Interviewer: The target is a peptidase C39-like domain-containing protein from Bacillota, possibly just one domain of it.

Its sequence is: MDISISRPELFNIIDEKTTNVFFGGNQDWYTEEWSRRAGCGPTCAANILAYLALTRPELKALYGFENMSLAAFAEHMEDVNKFVTPGNMGLNRTEMFTDGVADFTRSRGISLKPHVFGVTTNMAPNRAPAAALAEFVKAGLESDCPIGFLNLTKGRVKNLQSWHWITITAASIEEKSLIADASDEGLHRRFDLRLWYLSTRLPGGLVYFMHY

The starting design, a helical minibinder of 74 residues, is: MAAFFQFIGEMKKVEDKEDLDKKLDERLPFLKESKELKKLLIEIIEALKKGDYKKVIELSKKFIEKMDKFFDEN

Modelled complex:
């Protein structure tokens, strides 16, 4: 079965100077060099928060701009980066990501409930089966929520970066297949999430947010 | 790589060398099985403390490559 967020076109970010269209934010747009190097977490958070703001009238304060131009989205990314900050607490764990997002949404008078699927190494005892991961992804996308994805090792998935956050927007789910579509550095990336789950050697996780 | 830079940014705040050594083992237990990877990671963190960002970037790419190979072999 194929499932996606309802309005994937809202991930389109337009560079008004070149008319180029990106899919989600790119951490290279941060002004500070370290933010560009370390900014995958806050970029992922910015994607999620903008989508929720554009699709839920009660959450519109999470995106403080009138359009999805590159200039506007880059400012949104800077605003989110103040709370989901790469150099202060590290964003190599989902708790740090969800805590930073909660600080941002609180500053805008909003409270969101995080939903987290913690991923242990593929060698951990009592590990949740891959079907549980598929059900989590299905639940998030059916709720019209983009899903933040952290991997610390890409495992056997050659087209992922290790130690990286990306934003899942769609998935193709079968009994023994889980193929995800994501925004990665302003570009669309399709990858084998089930293979990642079965082969990753370090912890990771998936996160989405809902209104209470 | 960006989550790795976030990680070493947190670890650089650990000033005591024995505390850093212990925290690295707690956060990345596989380092107990590779003194080479652990030494490289400590070198990266020390370079970050000195603000040598060119060295940090260069060695971090090497660390991730060696880490991926370590898991392929073990």
């Amino acid at each position: 079965m194929d499932i996606s967020i309802s309005r994937p076109e809202l991930f389109n970010i337009i560079d008004e100077k070149t008319t180029n269209v990106f899919f989600g934010g790119n951490q290279d747009w941060y002004t500070e060099e370290w933010s560009r190097r370390a900014g995958c977490g806050p970029t992922c958070a910015a994607n999620i928060l903008a989508y929720l703001a554009l699709t839920r009238p009660e959450l519109k304060a999470l995106y403080g701009f009138e359009n999805m131009s590159l200039a506007a989205f880059a400012e949104h990314m800077e605003d989110v980066n103040k709370f989901v900050t790469p150099g202060n607490m590290g964003l190599n764990r989902t708790e740090m990501f969800t805590d930073g997002v909660a600080d941002f949404t609180r500053s805008r008078g909003i409270s969101l409930k995080p939903h987290v699927f913690g991923v242990t190494t593929n060698m951990a005892p009592n590990r949740a089966p891959a079907a549980a991961l598929a059900e989590f992804v299905k639940a998030g996308l059916e709720s019209d929520c983009p899903i933040g994805f952290l991997n610390l090792t890409k495992g056997r998935v050659k087209n992922l970066q290790s130690w990286h956050w990306i934003t899942i927007t769609a998935a193709s789910i079968e009994e023994k297949s889980l193929i995800a579509d994501a925004s990665d550095e302003g570009l669309h990336r399709r990858f084998d999430l089930r293979l990642w789950y079965l082969s990753t050697r370090l912890p990771g996780g998936l996160v989405y947010f809902m209104h209470y | 790589m960006a989550a790795f830079f976030q990680f070493i940014g947190e670890m650089k705040k650990v000033e005591d060398k024995e505390d850093l050594d212990k925290k690295l083992d707690e956060r990345l237990p596989f380092l107990k099985e590779s003194k080479e990877l652990k030494k490289l990671l400590i070198e990266i963190i020390e370079a970050l403390k000195k603000g040598d960002y060119k060295k940090v970037i260069e060695l971090s790419k090497k660390f991730i490559e060696k880490m991926d190979k370590f898991f392929d072999e073990n």

What is the site like?

Designer: The target's Trp163 and His164 lie on a strand, flanked by a helical patch with Trp34, Arg37 and Ala38 and by loops carrying Asn92, Thr153, Arg201 and Leu202. All structures and outcomes here are a model's predictions, plausible but not verified by measurement.

Interviewer: What does Ala3Val/Phe5Ile do in the binder's first helix?

Designer: The modelled interface improves, so this variant becomes the parent, the design that further mutations build on. Val3 keeps alanine's packing and backbone hydrogen bond with target Trp163 and also reaches Asn92, Leu150 and His164. Ile5 covers the same helical patch as phenylalanine. Fuller packing at position 3 is a likely cause, though neither mutation is tested alone.

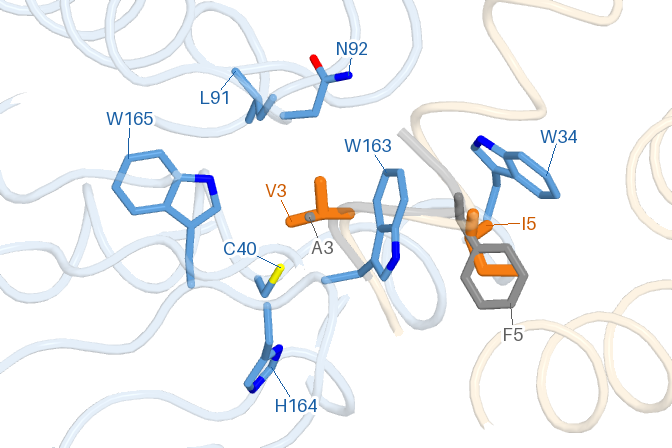
Ala3Val/Phe5Ile near target Trp34, Trp163 and His164, with old side chains gray, new ones orange and target residues blue. These views use one predicted model apiece and draw its polar contacts as dashes; the discussion ignores those that don't recur across predictions.

Interviewer: And Val3Ile/Phe30Ala?

Designer: Predicted binding is sharply reduced. Ile3 loses the backbone hydrogen bond to target Trp163, as does its neighbor Ala2, suggesting that the extra bulk displaces the start of the helix. In the third helix, Ala30 touches target Arg201, whereas phenylalanine rests on Leu202. Either change could be costly.

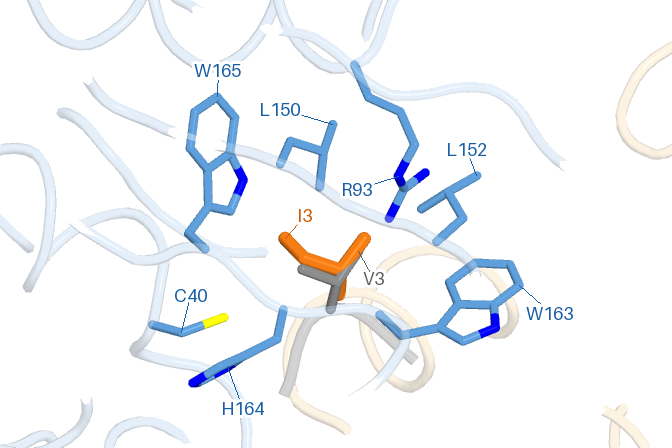
Val3Ile among target Cys40, Arg93, Trp163 and His164.

Interviewer: How does Phe30Leu/Asn74Leu fare?

Designer: It is computed to be unfavorable. Leu30 also trades target Leu202 for Arg201, while Leu74, at the binder's end, gains a backbone hydrogen bond to that arginine. The new bond may not repay the loss of an aromatic ring against a hydrophobic side chain.

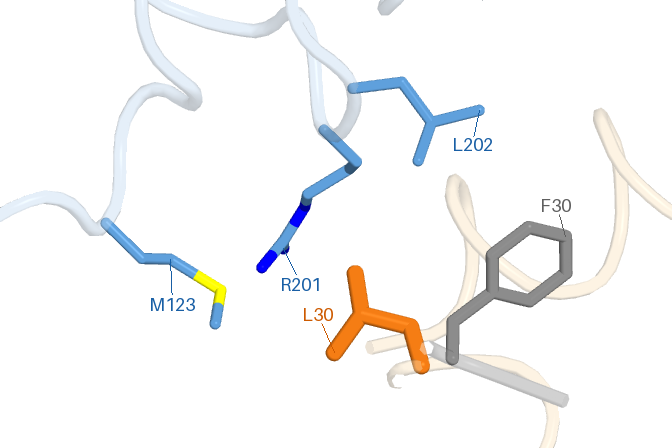
Phe30Leu beside target Arg201 and Leu202.

Interviewer: What about Leu28Phe/Leu48Ile/Phe71Tyr?

Designer: The modelled interface deteriorates badly. In the parent, Leu28 meets target Trp163, Leu48 meets target Trp34, and Phe71 lies against target Thr153, Arg201 and Leu202. The variant cannot be placed reliably on the target, so there are no new contacts to explain the result.

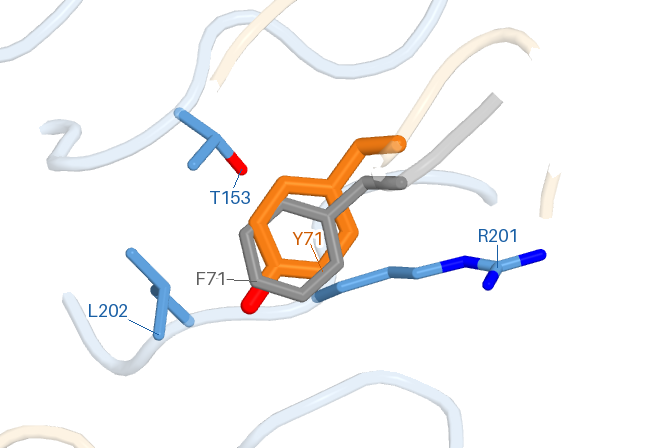
Phe71Tyr with target Thr153, Arg201 and Leu202.

Interviewer: What happens with Phe30Met/Asp68Asn?

Designer: Predicted binding is reduced. Met30 only grazes target Leu202. In the fifth helix, Asp68 has a salt bridge to target Lys154 and a hydrogen bond to Ser162, and neutral asparagine keeps neither. Both the ring and the charge may matter.

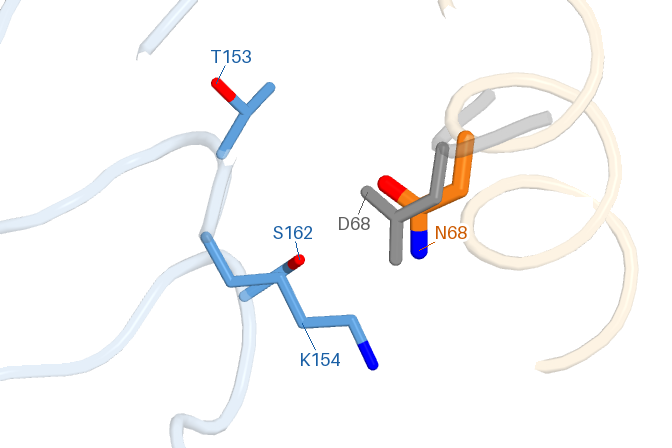
Asp68Asn near target Thr153, Lys154 and Ser162.

Interviewer: And Met67Ile/Asp68Lys, both in that helix?

Designer: That pair is computed to be strongly unfavorable. Met67 rests on target Thr153 and Trp163, whereas branched isoleucine touches Leu202 instead. Lys68 finds no stable partner, and putting a positive charge where an acid pairs with target Lys154 plausibly adds repulsion.

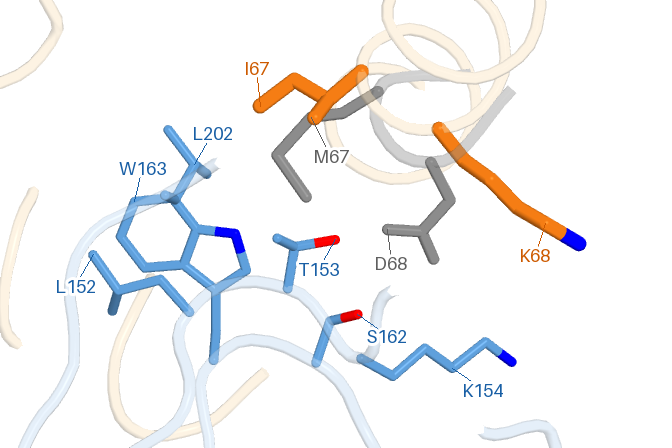
Met67Ile/Asp68Lys with target Thr153, Lys154, Trp163 and Leu202.

Interviewer: What comes of Ala2Gly/Arg27Glu?

Designer: Predicted binding is improved, and both mutations carry forward. Gly2 gives up packing against target Ala38 and Cys40 but keeps its backbone bond to Trp163, and binder Met1 regains one to target Gln161. In the second helix, Glu27 has no lasting contact but removes a positive charge near target Arg93. A closer backbone fit or less repulsion could explain the gain.

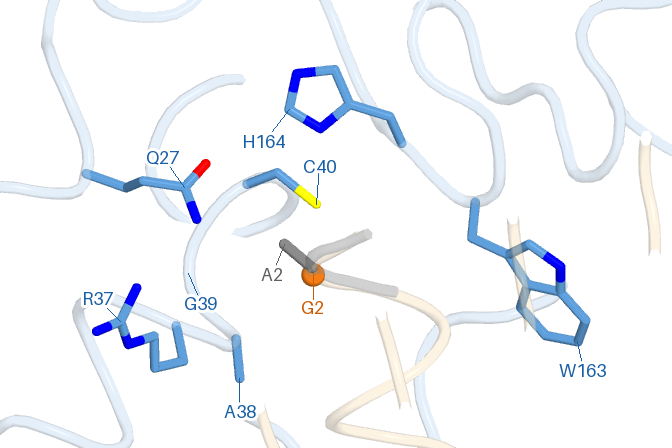
Ala2Gly beside target Ala38, Cys40 and Trp163.

Interviewer: How does Met1Asn/Ile5Val/Phe71Tyr compare?

Designer: The modelled interface deteriorates. Asn1 makes other hydrogen bonds but loses methionine's backbone-to-backbone pairing with target Ser162 and Trp163. Val5 keeps isoleucine's partners, while Tyr71 loses target Thr153 and the backbone bond to Arg201. The cost could come from either end of the binder.

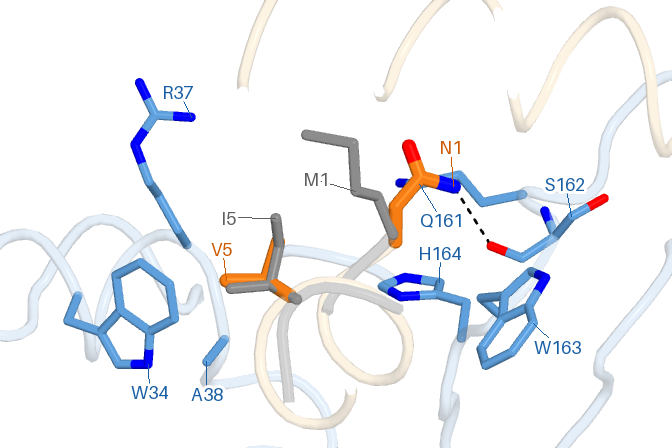
Met1Asn/Ile5Val near target Trp34, Arg37, Ser162 and Trp163.

Interviewer: And Met1Phe/Lys13His?

Designer: Predicted binding is essentially unchanged, so the parent stays. Phe1 preserves the backbone bonds to target Gln161, Ser162 and Trp163, which may be why the ring is tolerated. Lys13, farther along the first helix, only brushes target Gly87, so histidine has little to lose.

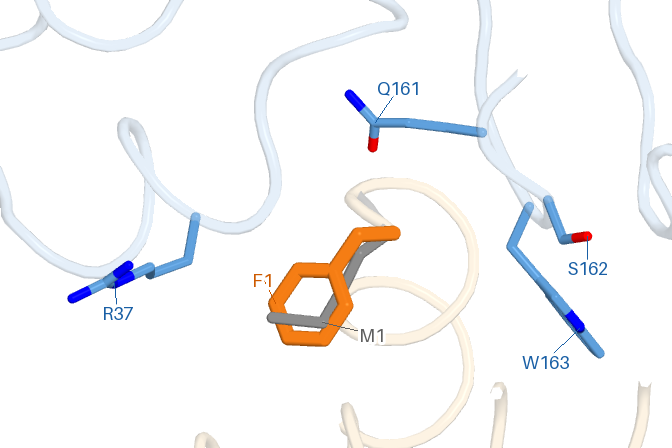
Met1Phe beside target Gln161, Ser162 and Trp163.

Interviewer: What about Met67Leu/Asp72Glu?

Designer: It is computed to be about neutral and is not kept. Leu67 lets go of target Thr153 but, unlike isoleucine, still meets Trp163, perhaps the more important partner. Glu72 gives up only a faint touch on target Gly155.

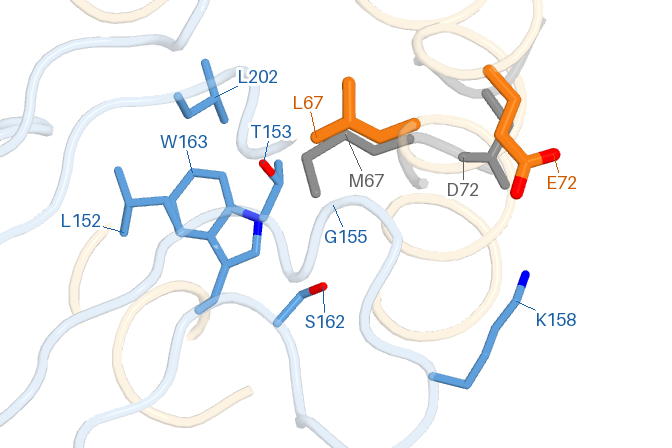
Met67Leu/Asp72Glu near target Thr153, Gly155 and Trp163.

Interviewer: What does Met1Val/Phe4Ile/Ile5Gln do?

Designer: Predicted binding is greatly reduced. Ile4 and Gln5 keep their predecessors' partners, but an aromatic ring leaves target Trp163 and a polar amide arrives beside Trp34, probably poorer matches. Backbone bonds also disappear between binder position 1 and target Gln161, and between binder Gly2 and target Trp163.

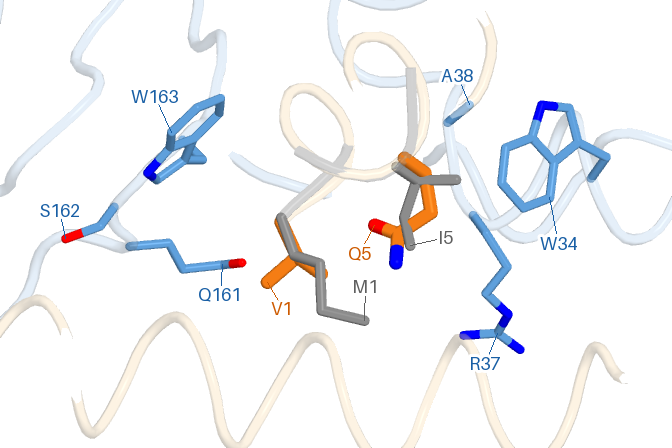
Met1Val/Ile5Gln with target Trp34, Arg37, Gln161 and Trp163.

Interviewer: And Gly2Glu/Ile64Ser?

Designer: Here the modelled interface deteriorates severely. Glu2 adds packing and a hydrogen bond to target His164, yet brings its negative charge near target Glu185. In the fifth helix, small, polar Ser64 loses isoleucine's contact with target Trp163. Repulsion and lost hydrophobic cover may outweigh the added contacts.

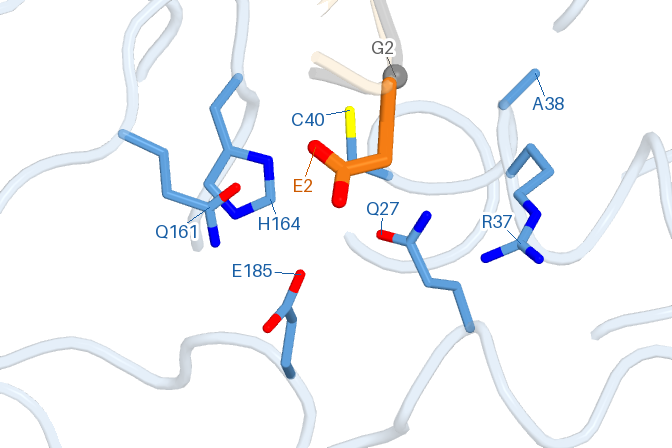
Gly2Glu among target Arg37, Cys40, His164 and Glu185.

Interviewer: How does Phe71Tyr/Asp72Asn fare?

Designer: It is computed to be unfavorable. Asn72 gains hydrogen bonds to target Thr153 and the Gly155 backbone. However, Tyr71 again loses target Thr153 and the Arg201 backbone bond, and binder Ile64 comes away from target Trp163. The added hydroxyl may disturb how this helix sits.

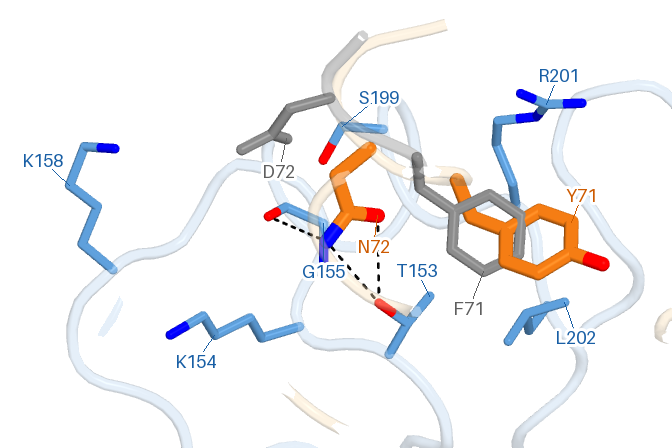
Phe71Tyr/Asp72Asn near target Thr153, Gly155, Arg201 and Leu202.

Interviewer: What about Lys23Arg/Tyr53Leu?

Designer: The modelled interface improves, giving a new parent. Tyr53, in the fifth helix, has no consistent contact, whereas leucine settles against target Glu33 and Trp34. Arg23, in the second helix, merely skims target Asn88. Leucine's packing looks the likelier cause, although the two are not separated.

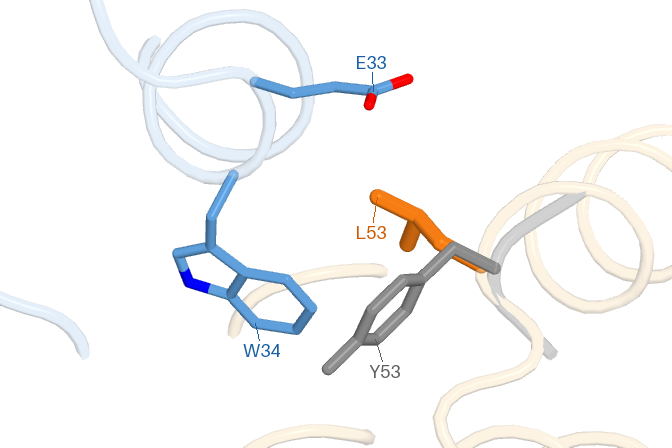
Tyr53Leu beside target Glu33 and Trp34.

Interviewer: And Phe7Lys/Phe71Tyr?

Designer: Predicted binding is reduced by a wide margin. Phe7, in the first helix, lies on target Trp163, while lysine abandons it and hardly reaches Met89 and Asn92. Binder Leu28 also loses that tryptophan, and Tyr71 repeats its earlier losses. Uncovering the tryptophan probably adds to the cost.

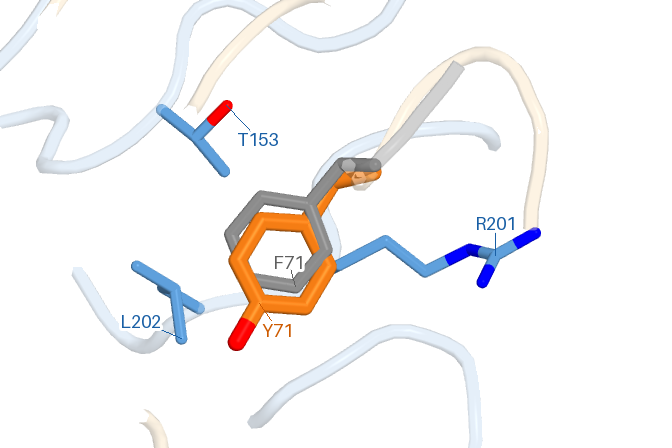
Phe71Tyr beside target Thr153, Arg201 and Leu202.

Interviewer: What happens with Gln6Gly/Leu41Ala/Ile57Val?

Designer: The combination is computed to be favorable and is kept. Gly6 retains only light contacts, giving up glutamine's hydrogen bond to the target Ala38 backbone. Meanwhile, binder Glu10 and Met11 gain target Met89, and Val3 exchanges target Leu150 for Asn92. Position 41, in the fourth helix, still has no stable target contact, and Val57 stays on target Arg37. Less bulk may let the first helix settle toward the target loop, but no single mutation can be credited.

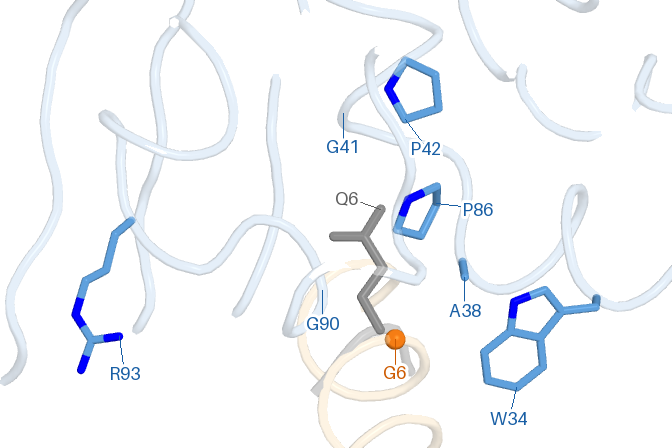
Gln6Gly among target Trp34, Ala38, Pro86 and Gly90.

Interviewer: Which design is best overall?

Designer: That variant, whose predicted binding is greatly improved over the start, with a confidently modelled interface. It carries Ala2Gly/Ala3Val/Phe5Ile/Gln6Gly/Lys23Arg/Arg27Glu/Leu41Ala/Tyr53Leu/Ile57Val.

Its sequence is: MGVFIGFIGEMKKVEDKEDLDKRLDEELPFLKESKELKKLAIEIIEALKKGDLKKVVELSKKFIEKMDKFFDEN

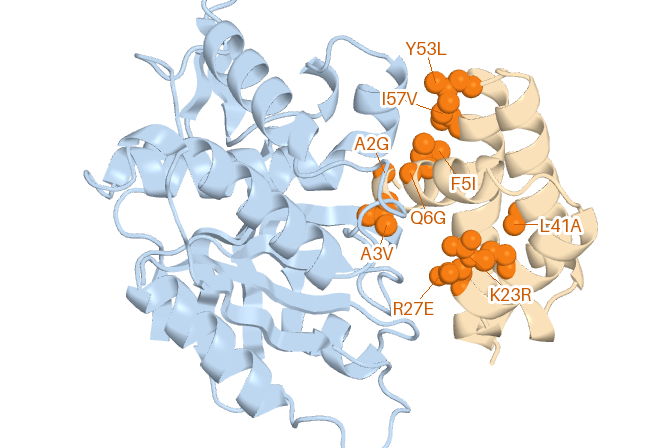
The final complex, with the target pale blue, the binder pale orange and side chains that differ from the start as orange spheres.

Interviewer: So what does this target want from a binder?

Designer: The predictions favor a binder whose first three residues pair their backbone with target Ser162 and Trp163, with glycine at position 2 and valine at 3. They favor hydrophobic cover for that tryptophan from binder Phe4, Phe7, Leu28, Ile64 and methionine or leucine at 67. Aliphatic side chains at binder positions 5, 48, 53 and 57 suit the patch around target Trp34 and Arg37, and position 6 can be small. Binder Phe30 and Phe71 suit target Leu202, and binder Asp68 complements target Lys154.

Since the mutations come in groups, what to avoid is an inference. The predictions argue against like charges near target Arg93, Lys154 or Glu185, extra bulk at binder position 3, polar side chains at 5, 7 or 64, replacing Phe30, and tyrosine at 71.